User: The target is the DUF3144 domain-containing protein from Kistimonas scapharcae.

Target sequence: MKPLTDEEFFAIVNHLLAITYRYADTSEIALSTLGKAILTAAAHFNAHMVASNDEPSCTEQDEAIASLTEQYHQVLRARLDFYESHPPGEQRQP

Starting binder: SAQAEKKRKESIRKELIIAYQEEIAQVKAIAKRNGDDSEEMKAQLRKLEKDLAIAQRRLAELEAQ

Modelled complex:
Amino acid sequence: MKPLTDEEFFAIVNHLLAITYRYADTSEIALSTLGKAILTAAAHFNAHMVASNDEPSCTEQDEAIASLTEQYHQVLRARLDFYESHPPGEQRQP
Amino acid sequence: SAQAEKKRKESIRKELIIAYQEEIAQVKAIAKRNGDDSEEMKAQLRKLEKDLAIAQRRLAELEAQ
């Protein structure tokens, strides 16, 4: 199986983001609740992935948790840095 | 407040528009790289462009309030 190109990867990311933002736009749900739901769904998917490939030991499970947590931390930090320079929803100065 | 809620909705709608615009660009780049001129790819782009137009209209309507 060939790895995804960057364009293929971000097409998936943006597809999921569009689903999420459309839901936020059309519902009365707090954004923090929606954020928790997405984080929970990601954890369910990644736990299924870890559980499916091997019979992982407790050590292997702990290593997977640490790795996935660090990946999330780095992605979240990078996006927060991006928004420091490009605040969401801000209009151009008049 | 009403102004704060309007600004939050504007931010959400702008991010939705950005997500559609980026997905469209990425699908076009993928199609060009693969030489894909299939009807499935064209239908995918038409749906994304329609959804983008709807999102842009909804943002404009909100800003007019």
């Amino acid at each position: 199986m060939k790895p995804l190109t960057d364009e293929e990867f971000f097409a998936i990311v943006n597809h999921l983001l569009a689903i999420t933002y459309r839901y936020a736009d059309t519902s009365e749900i707090a954004l923090s609740t929606l954020g928790k739901a997405i984080l929970t769904a990601a954890a369910h998917f990644n736990a299924h992935m870890v559980a499916s490939n091997d019979e992982p030991s407790c050590t292997e499970q702990d290593e997977a948790i640490a790795s996935l947590t660090e990946q999330y931390h780095q992605v979240l930090r990078a996006r927060l840095d991006f928004y420091e320079s490009h605040p969401p929803g801000e209009q151009r100065q008049p | 407040s009403a102004q704060a809620e309007k600004k939050r909705k504007e931010s959400i709608r702008k991010e939705l528009i950005i997500a559609y615009q980026e997905e469209i660009a990425q699908v076009k780049a993928i199609a060009k790289r693969n030489g894909d001129d299939s009807e499935e790819m064209k239908a995918q782009l038409r749906k994304l462009e329609k959804d983008l137009a709807i999102a842009q209209r909804r943002l404009a309507e909100l800003e007019a309030q």

Reply: Every structure and outcome here is a model prediction, not an experimental measurement.

User: Is the L16D, E63R variant predicted to lose affinity?

Reply: Yes, heavily, with no reliable pose. In the starting design, our template, binder Leu16 rests against target Ala18, Tyr21 and Arg22, while binder Glu63 has no steady partner. Burying a charged aspartate is the likelier problem.

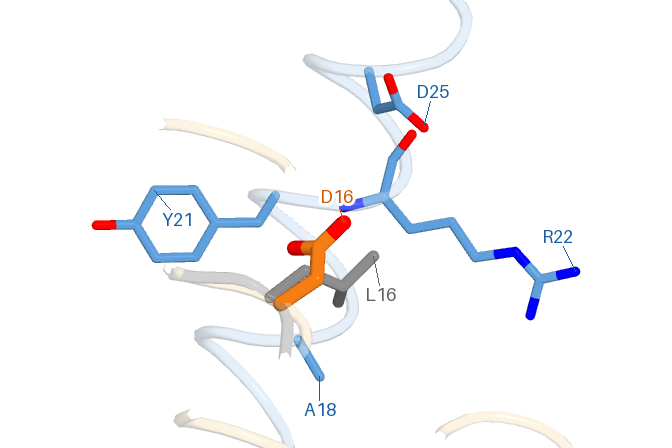
L16D laid onto the template's pose near target Ala18, Tyr21 and Arg22, with the old side chain gray, the new orange and target residues blue. Each close-up shows one of several predicted models, with close polar atoms joined by dashes; the text follows the consensus of the predictions, so the two can differ.

User: Say whether E15L with R58Q raises predicted binding.

Reply: It doesn't; binding is about flat. Binder Leu15 keeps glutamate's contact with target Tyr21 but loses the hydrogen bond to Tyr83. Binder Gln58 gives up arginine's salt bridge to target Asp25. Neither bond appears essential.

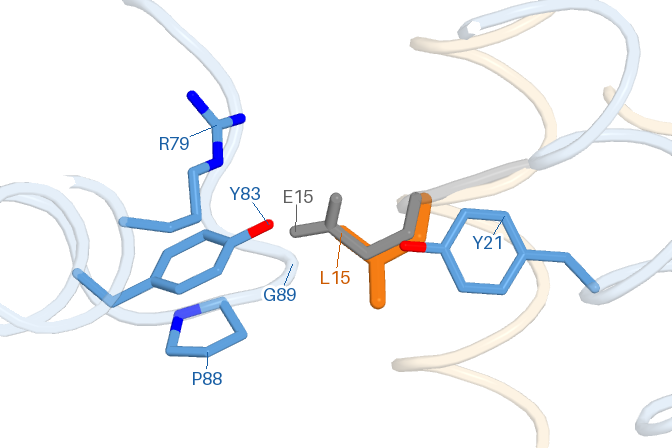
E15L near target Tyr21 and Tyr83.

User: Sort I12T with E15K: stronger, weaker or no change?

Reply: Much weaker in the prediction, with no dependable pose. Binder Ile12 nestles among target Tyr21, Ala24, Asp25 and Leu31, where threonine offers less nonpolar surface. The charge reversal at binder position 15 could also contribute.

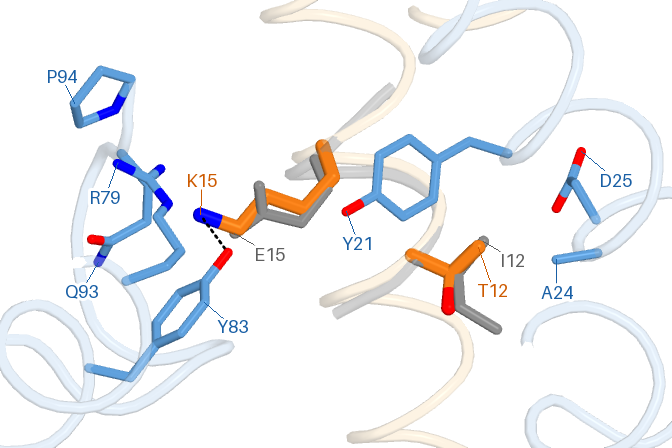
I12T and E15K near target Tyr21, Ala24, Asp25 and Tyr83.

User: Do S11N and Q26Y cost affinity?

Reply: No, predicted affinity is preserved. Binder Tyr26 drops glutamine's hydrogen bonds to target Asn14 and the Ala11 backbone, but lies against Glu7, Phe10 and Ala11, so packing may compensate. Binder Asn11, like serine, only grazes target Pro88 and Gly89.

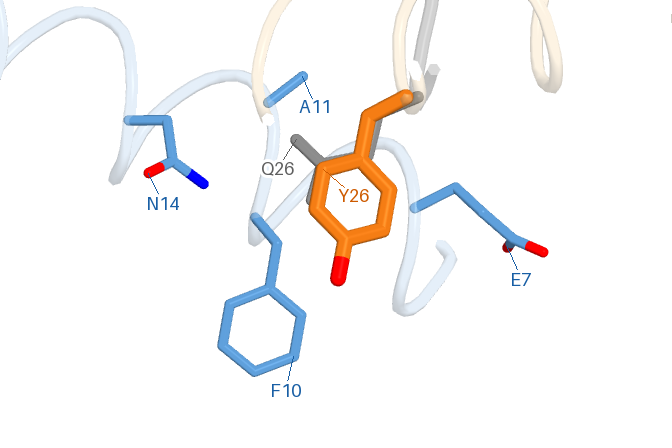
Q26Y near target Glu7, Phe10, Ala11 and Asn14.

User: Does A19F with I30V raise binding?

Reply: It lowers predicted binding sharply, leaving the pose uncertain. Binder Ala19 sits against target Ala18, perhaps too closely to admit a ring. Valine also trims binder Ile30, which touches target Glu7 and Glu8.

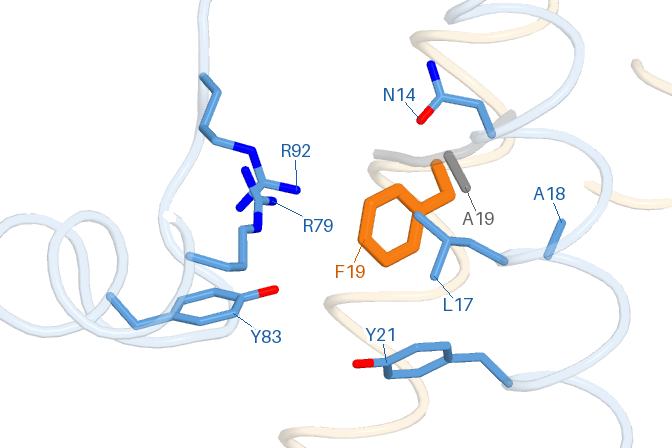
A19F near target Leu17, Ala18 and Tyr21.

User: Which bin for R33A with E63A?

Reply: No change is predicted. Binder Arg33 loses its hydrogen bond to target Thr5 and salt bridges to Glu7 and Glu8, while binder position 63 stays unengaged. Such bonds may gain little over contact with water.

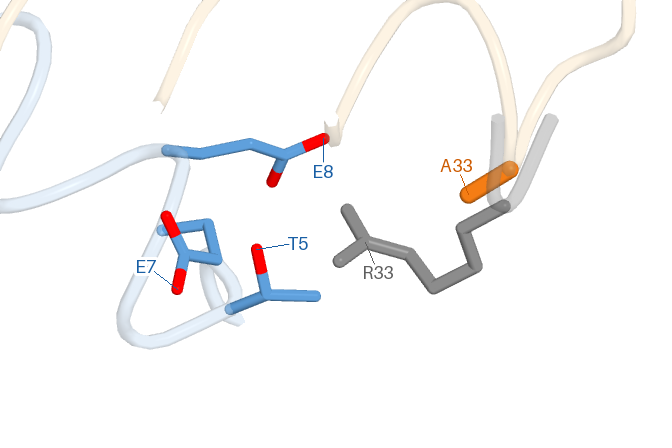
R33A near target Thr5, Glu7 and Glu8.

User: Does the E15I, I30R variant lose affinity?

Reply: Yes, the predicted loss is large, and no convincing pose emerges. Leucine was tolerated at binder position 15, so isoleucine's branching near the backbone may matter. Alternatively, arginine may fit poorly at binder position 30, despite the target's nearby glutamates.

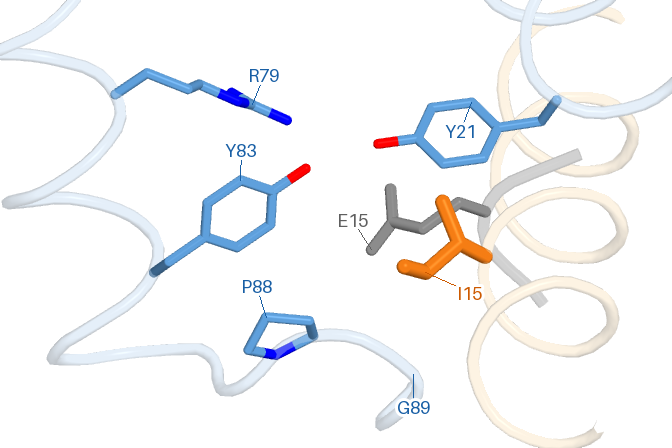
E15I near target Tyr21 and Tyr83.

User: Say whether A19K with E23Q raises binding.

Reply: It doesn't; predicted binding falls, and the pose is unresolved. Lysine may crowd target Ala18, while glutamine may weaken the hydrogen bond from binder position 23 to target His15.

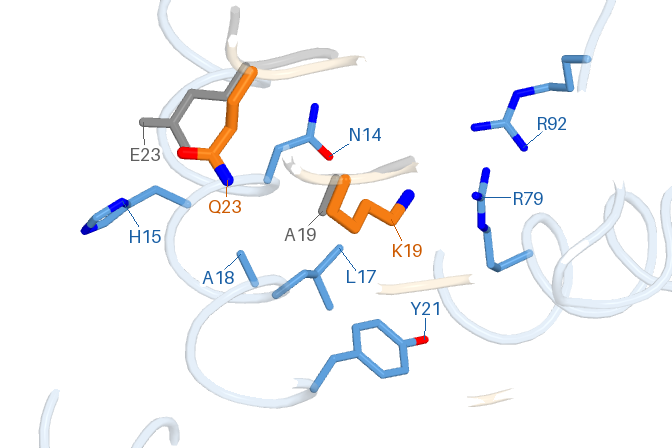
A19K and E23Q near target His15 and Ala18.

User: Sort E10K with R13N.

Reply: A weaker binder is expected, again without a trustworthy pose. Binder Glu10 has no steady partner, but Arg13 lies against target Asp25 and forms a salt bridge. Losing that pairing is the plausible cause, since asparagine is short and neutral.

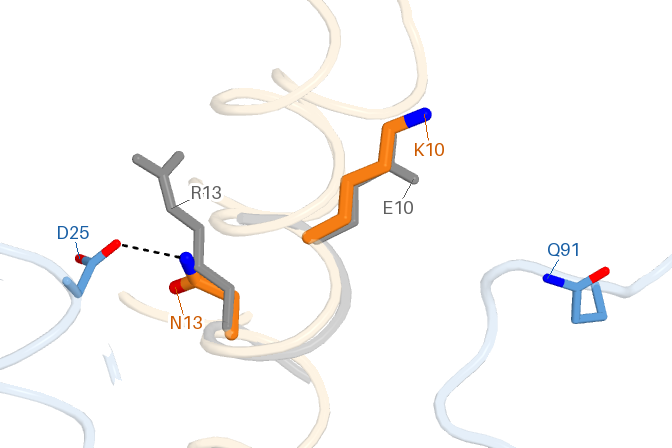
R13N and E10K near target Asp25 and Gln91.

User: Is affinity lost with E10I and E63L?

Reply: No, it holds in the prediction. Neither binder position steadily touches the target before or after, so the added nonpolar surface apparently finds no partner.

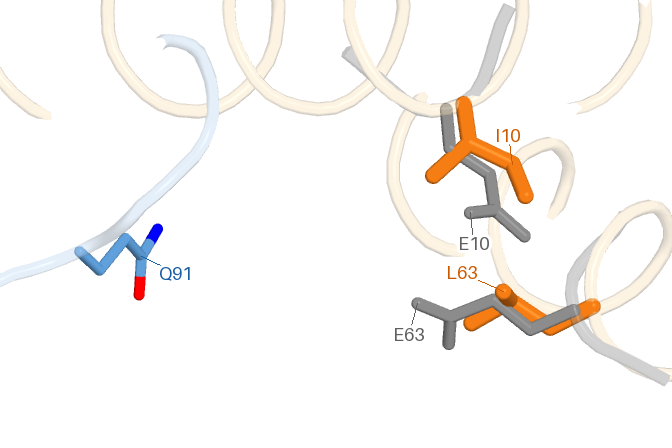
E10I and E63L, with target Gln91.

User: Do Y20L and E22N raise binding?

Reply: They do, by prediction, and become the template. Binder Leu20 keeps tyrosine's contact with target Ala18, Asn22 rests against target Asn14 where glutamate hydrogen-bonded, and binder Ala19 now reaches target Leu17. Smaller side chains may seat the helix better, but that Leu17 contact also appears in the unchanged Q26Y and R33A rounds, so the explanation is uncertain.

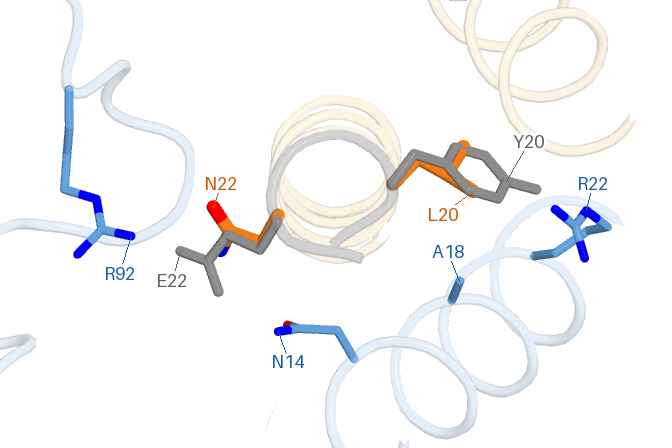
Y20L and E22N near target Asn14 and Ala18.

User: Where does A25L with Q26L fall?

Reply: Stronger in the model, so both swaps join the template. Binder Leu26 trades glutamine's hydrogen bonds for packing against target Glu7, Phe10 and Ala11. Tyrosine reached the same residues without a gain, so leucine may fit better. Binder Leu25 makes no steady target contact but could still contribute.

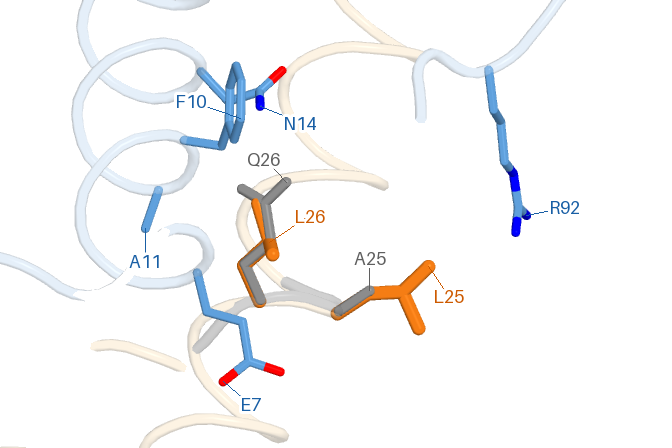
Q26L and A25L near target Glu7, Phe10 and Ala11.

User: Does I12S with L26I lose affinity?

Reply: Yes, predicted affinity drops steeply, and the binder cannot be reliably placed. Serine strips away the bulk that binder Ile12 sets against target Ala24, Asp25 and Leu31, echoing the threonine round. Reshaping binder Leu26 beside target Phe10 may also hurt.

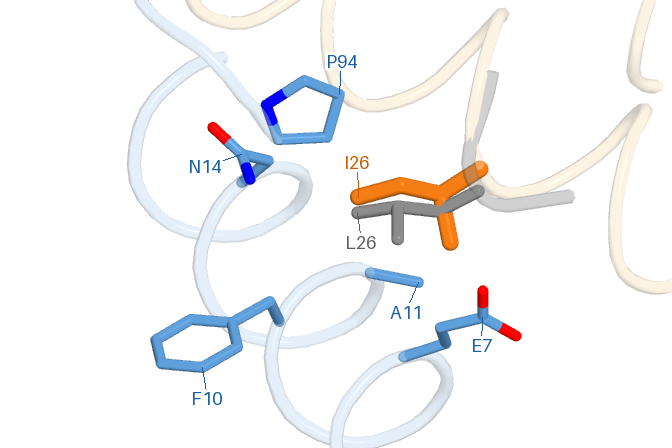
L26I near target Glu7, Phe10 and Ala11.

User: Say whether A19Q with N22A raises binding.

Reply: It lowers it greatly in the prediction. Binder Gln19 still touches target Leu17 and Ala18, but Ala22 loses the hydrogen bond that asparagine now makes to target Asn14. Binder Glu15 also loses its packing against target Tyr83, suggesting that the larger residue 19 may shift the helix.

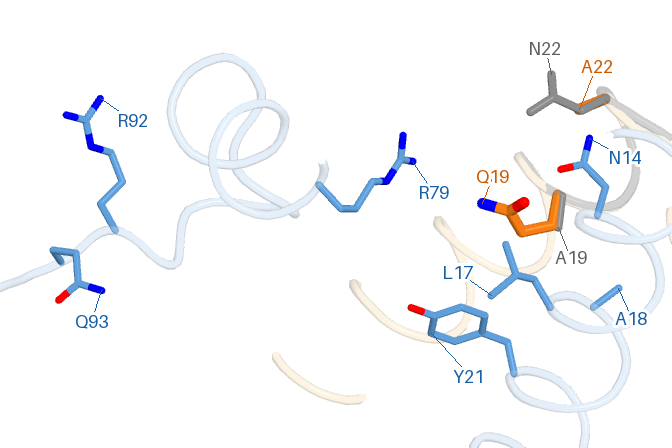
A19Q and N22A near target Asn14, Leu17 and Ala18.

User: Sort K14R with R33K.

Reply: No change in predicted binding. Both swaps conserve positive charge and contacts: binder Arg14 still touches target Gly89, and Lys33 keeps the salt bridge to target Glu7.

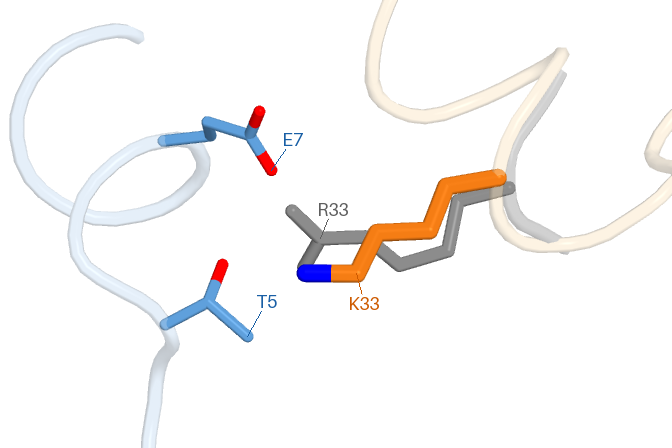
R33K near target Thr5 and Glu7.

User: Do S11V and E15M lose affinity?

Reply: No, they gain predicted affinity and enter the template. Binder Val11 presses against target Pro88, which serine only brushed. Binder Met15 gives up the hydrogen bond to target Tyr83 but contacts Tyr21, Tyr83 and Pro88. These rings plausibly favor nonpolar partners, and flexible methionine reaches all three, whereas leucine reached only Tyr21.

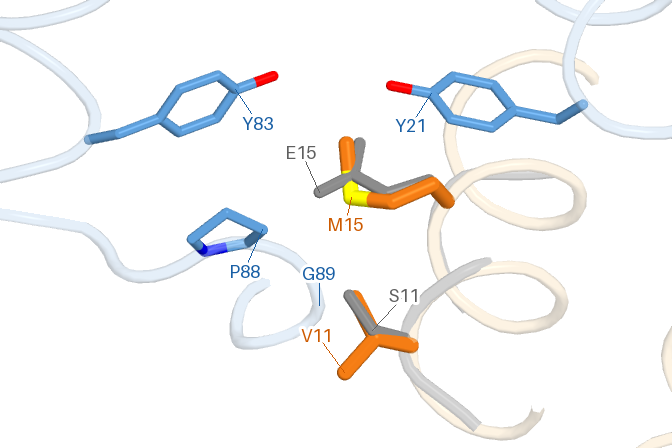
E15M and S11V near target Tyr21, Tyr83 and Pro88.

User: Does K50E with E63Q raise binding?

Reply: It doesn't; modelled binding stays level. Both positions lie on the binder's second helix, without steady target contact before or after.

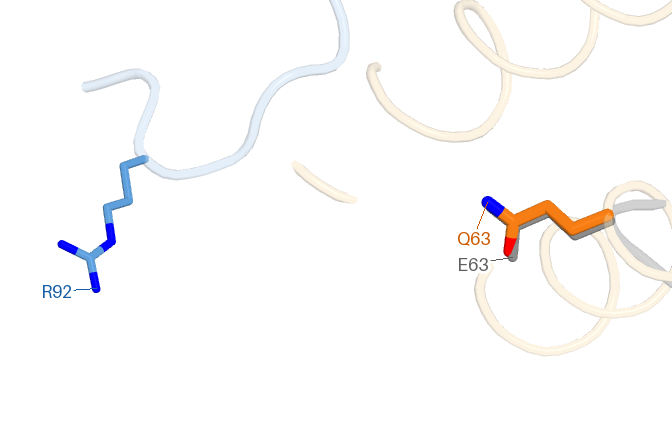
E63Q, with target Arg92.

User: Which bin for M15E with I30V?

Reply: Weaker, as predicted by the model. Binder Glu15 keeps target Tyr21 and Pro88 and hydrogen-bonds to the Gly89 backbone, but loses methionine's contact with Tyr83. Binder Val30 still touches target Glu7 and Glu8. Poorer packing against the rings is a likely cause, though the smaller valine may share responsibility.

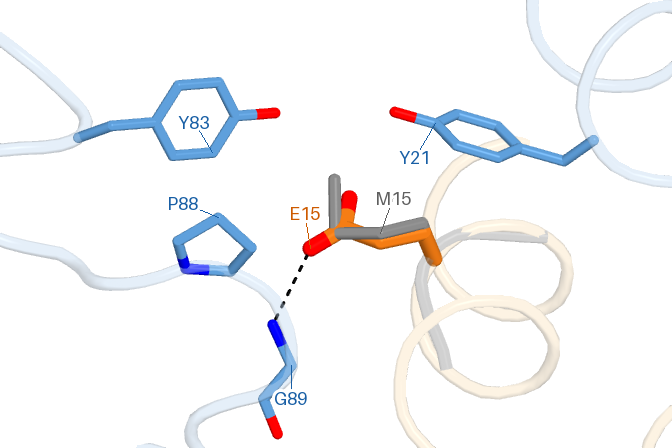
M15E near target Tyr21, Tyr83, Pro88 and Gly89.

User: Which design is best overall?

Reply: The template carrying S11V, E15M, Y20L, E22N, A25L and Q26L. It is predicted to bind far better than the starting design, with a confidently modelled interface.

Final binder: SAQAEKKRKEVIRKMLIIALQNEILLVKAIAKRNGDDSEEMKAQLRKLEKDLAIAQRRLAELEAQ

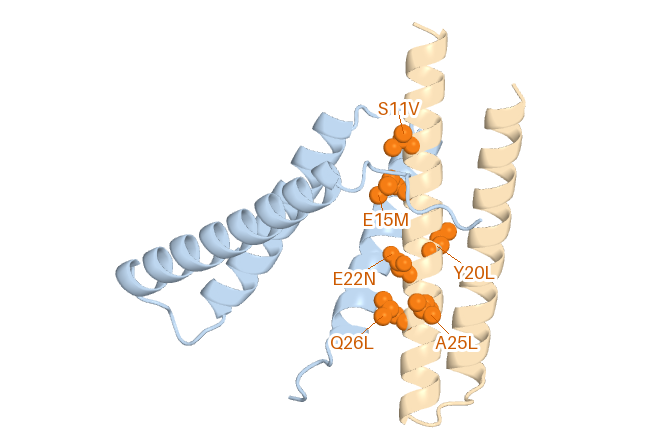
The final complex, with the target pale blue, the binder pale orange and side chains that differ from the start as orange spheres.

User: What does this target want from a binder?

Reply: The predictions favor a closely fitting, largely nonpolar face on the binder's first helix. That means Val11 and Met15 against the target's Pro88, Tyr21 and Tyr83 patch, Ile12 by target Leu31, Leu16 by target Tyr21, Leu20 by target Ala18, and Leu26 by target Phe10 and Ala11. They also favor keeping binder Ala19 small and retaining Ile30.

The polar pairs to preserve are binder Arg13 with target Asp25, binder Asn22 with target Asn14, and binder Glu23 with target His15. The salt bridges from binder positions 33 and 58 look dispensable, and positions 10, 50 and 63 appear tolerant.

The swaps to avoid, judging by the predictions, put small polar residues at binder position 12, aspartate at 16, anything larger at 19, or valine or arginine at 30. Because every swap comes paired with another, these individual preferences remain inferences.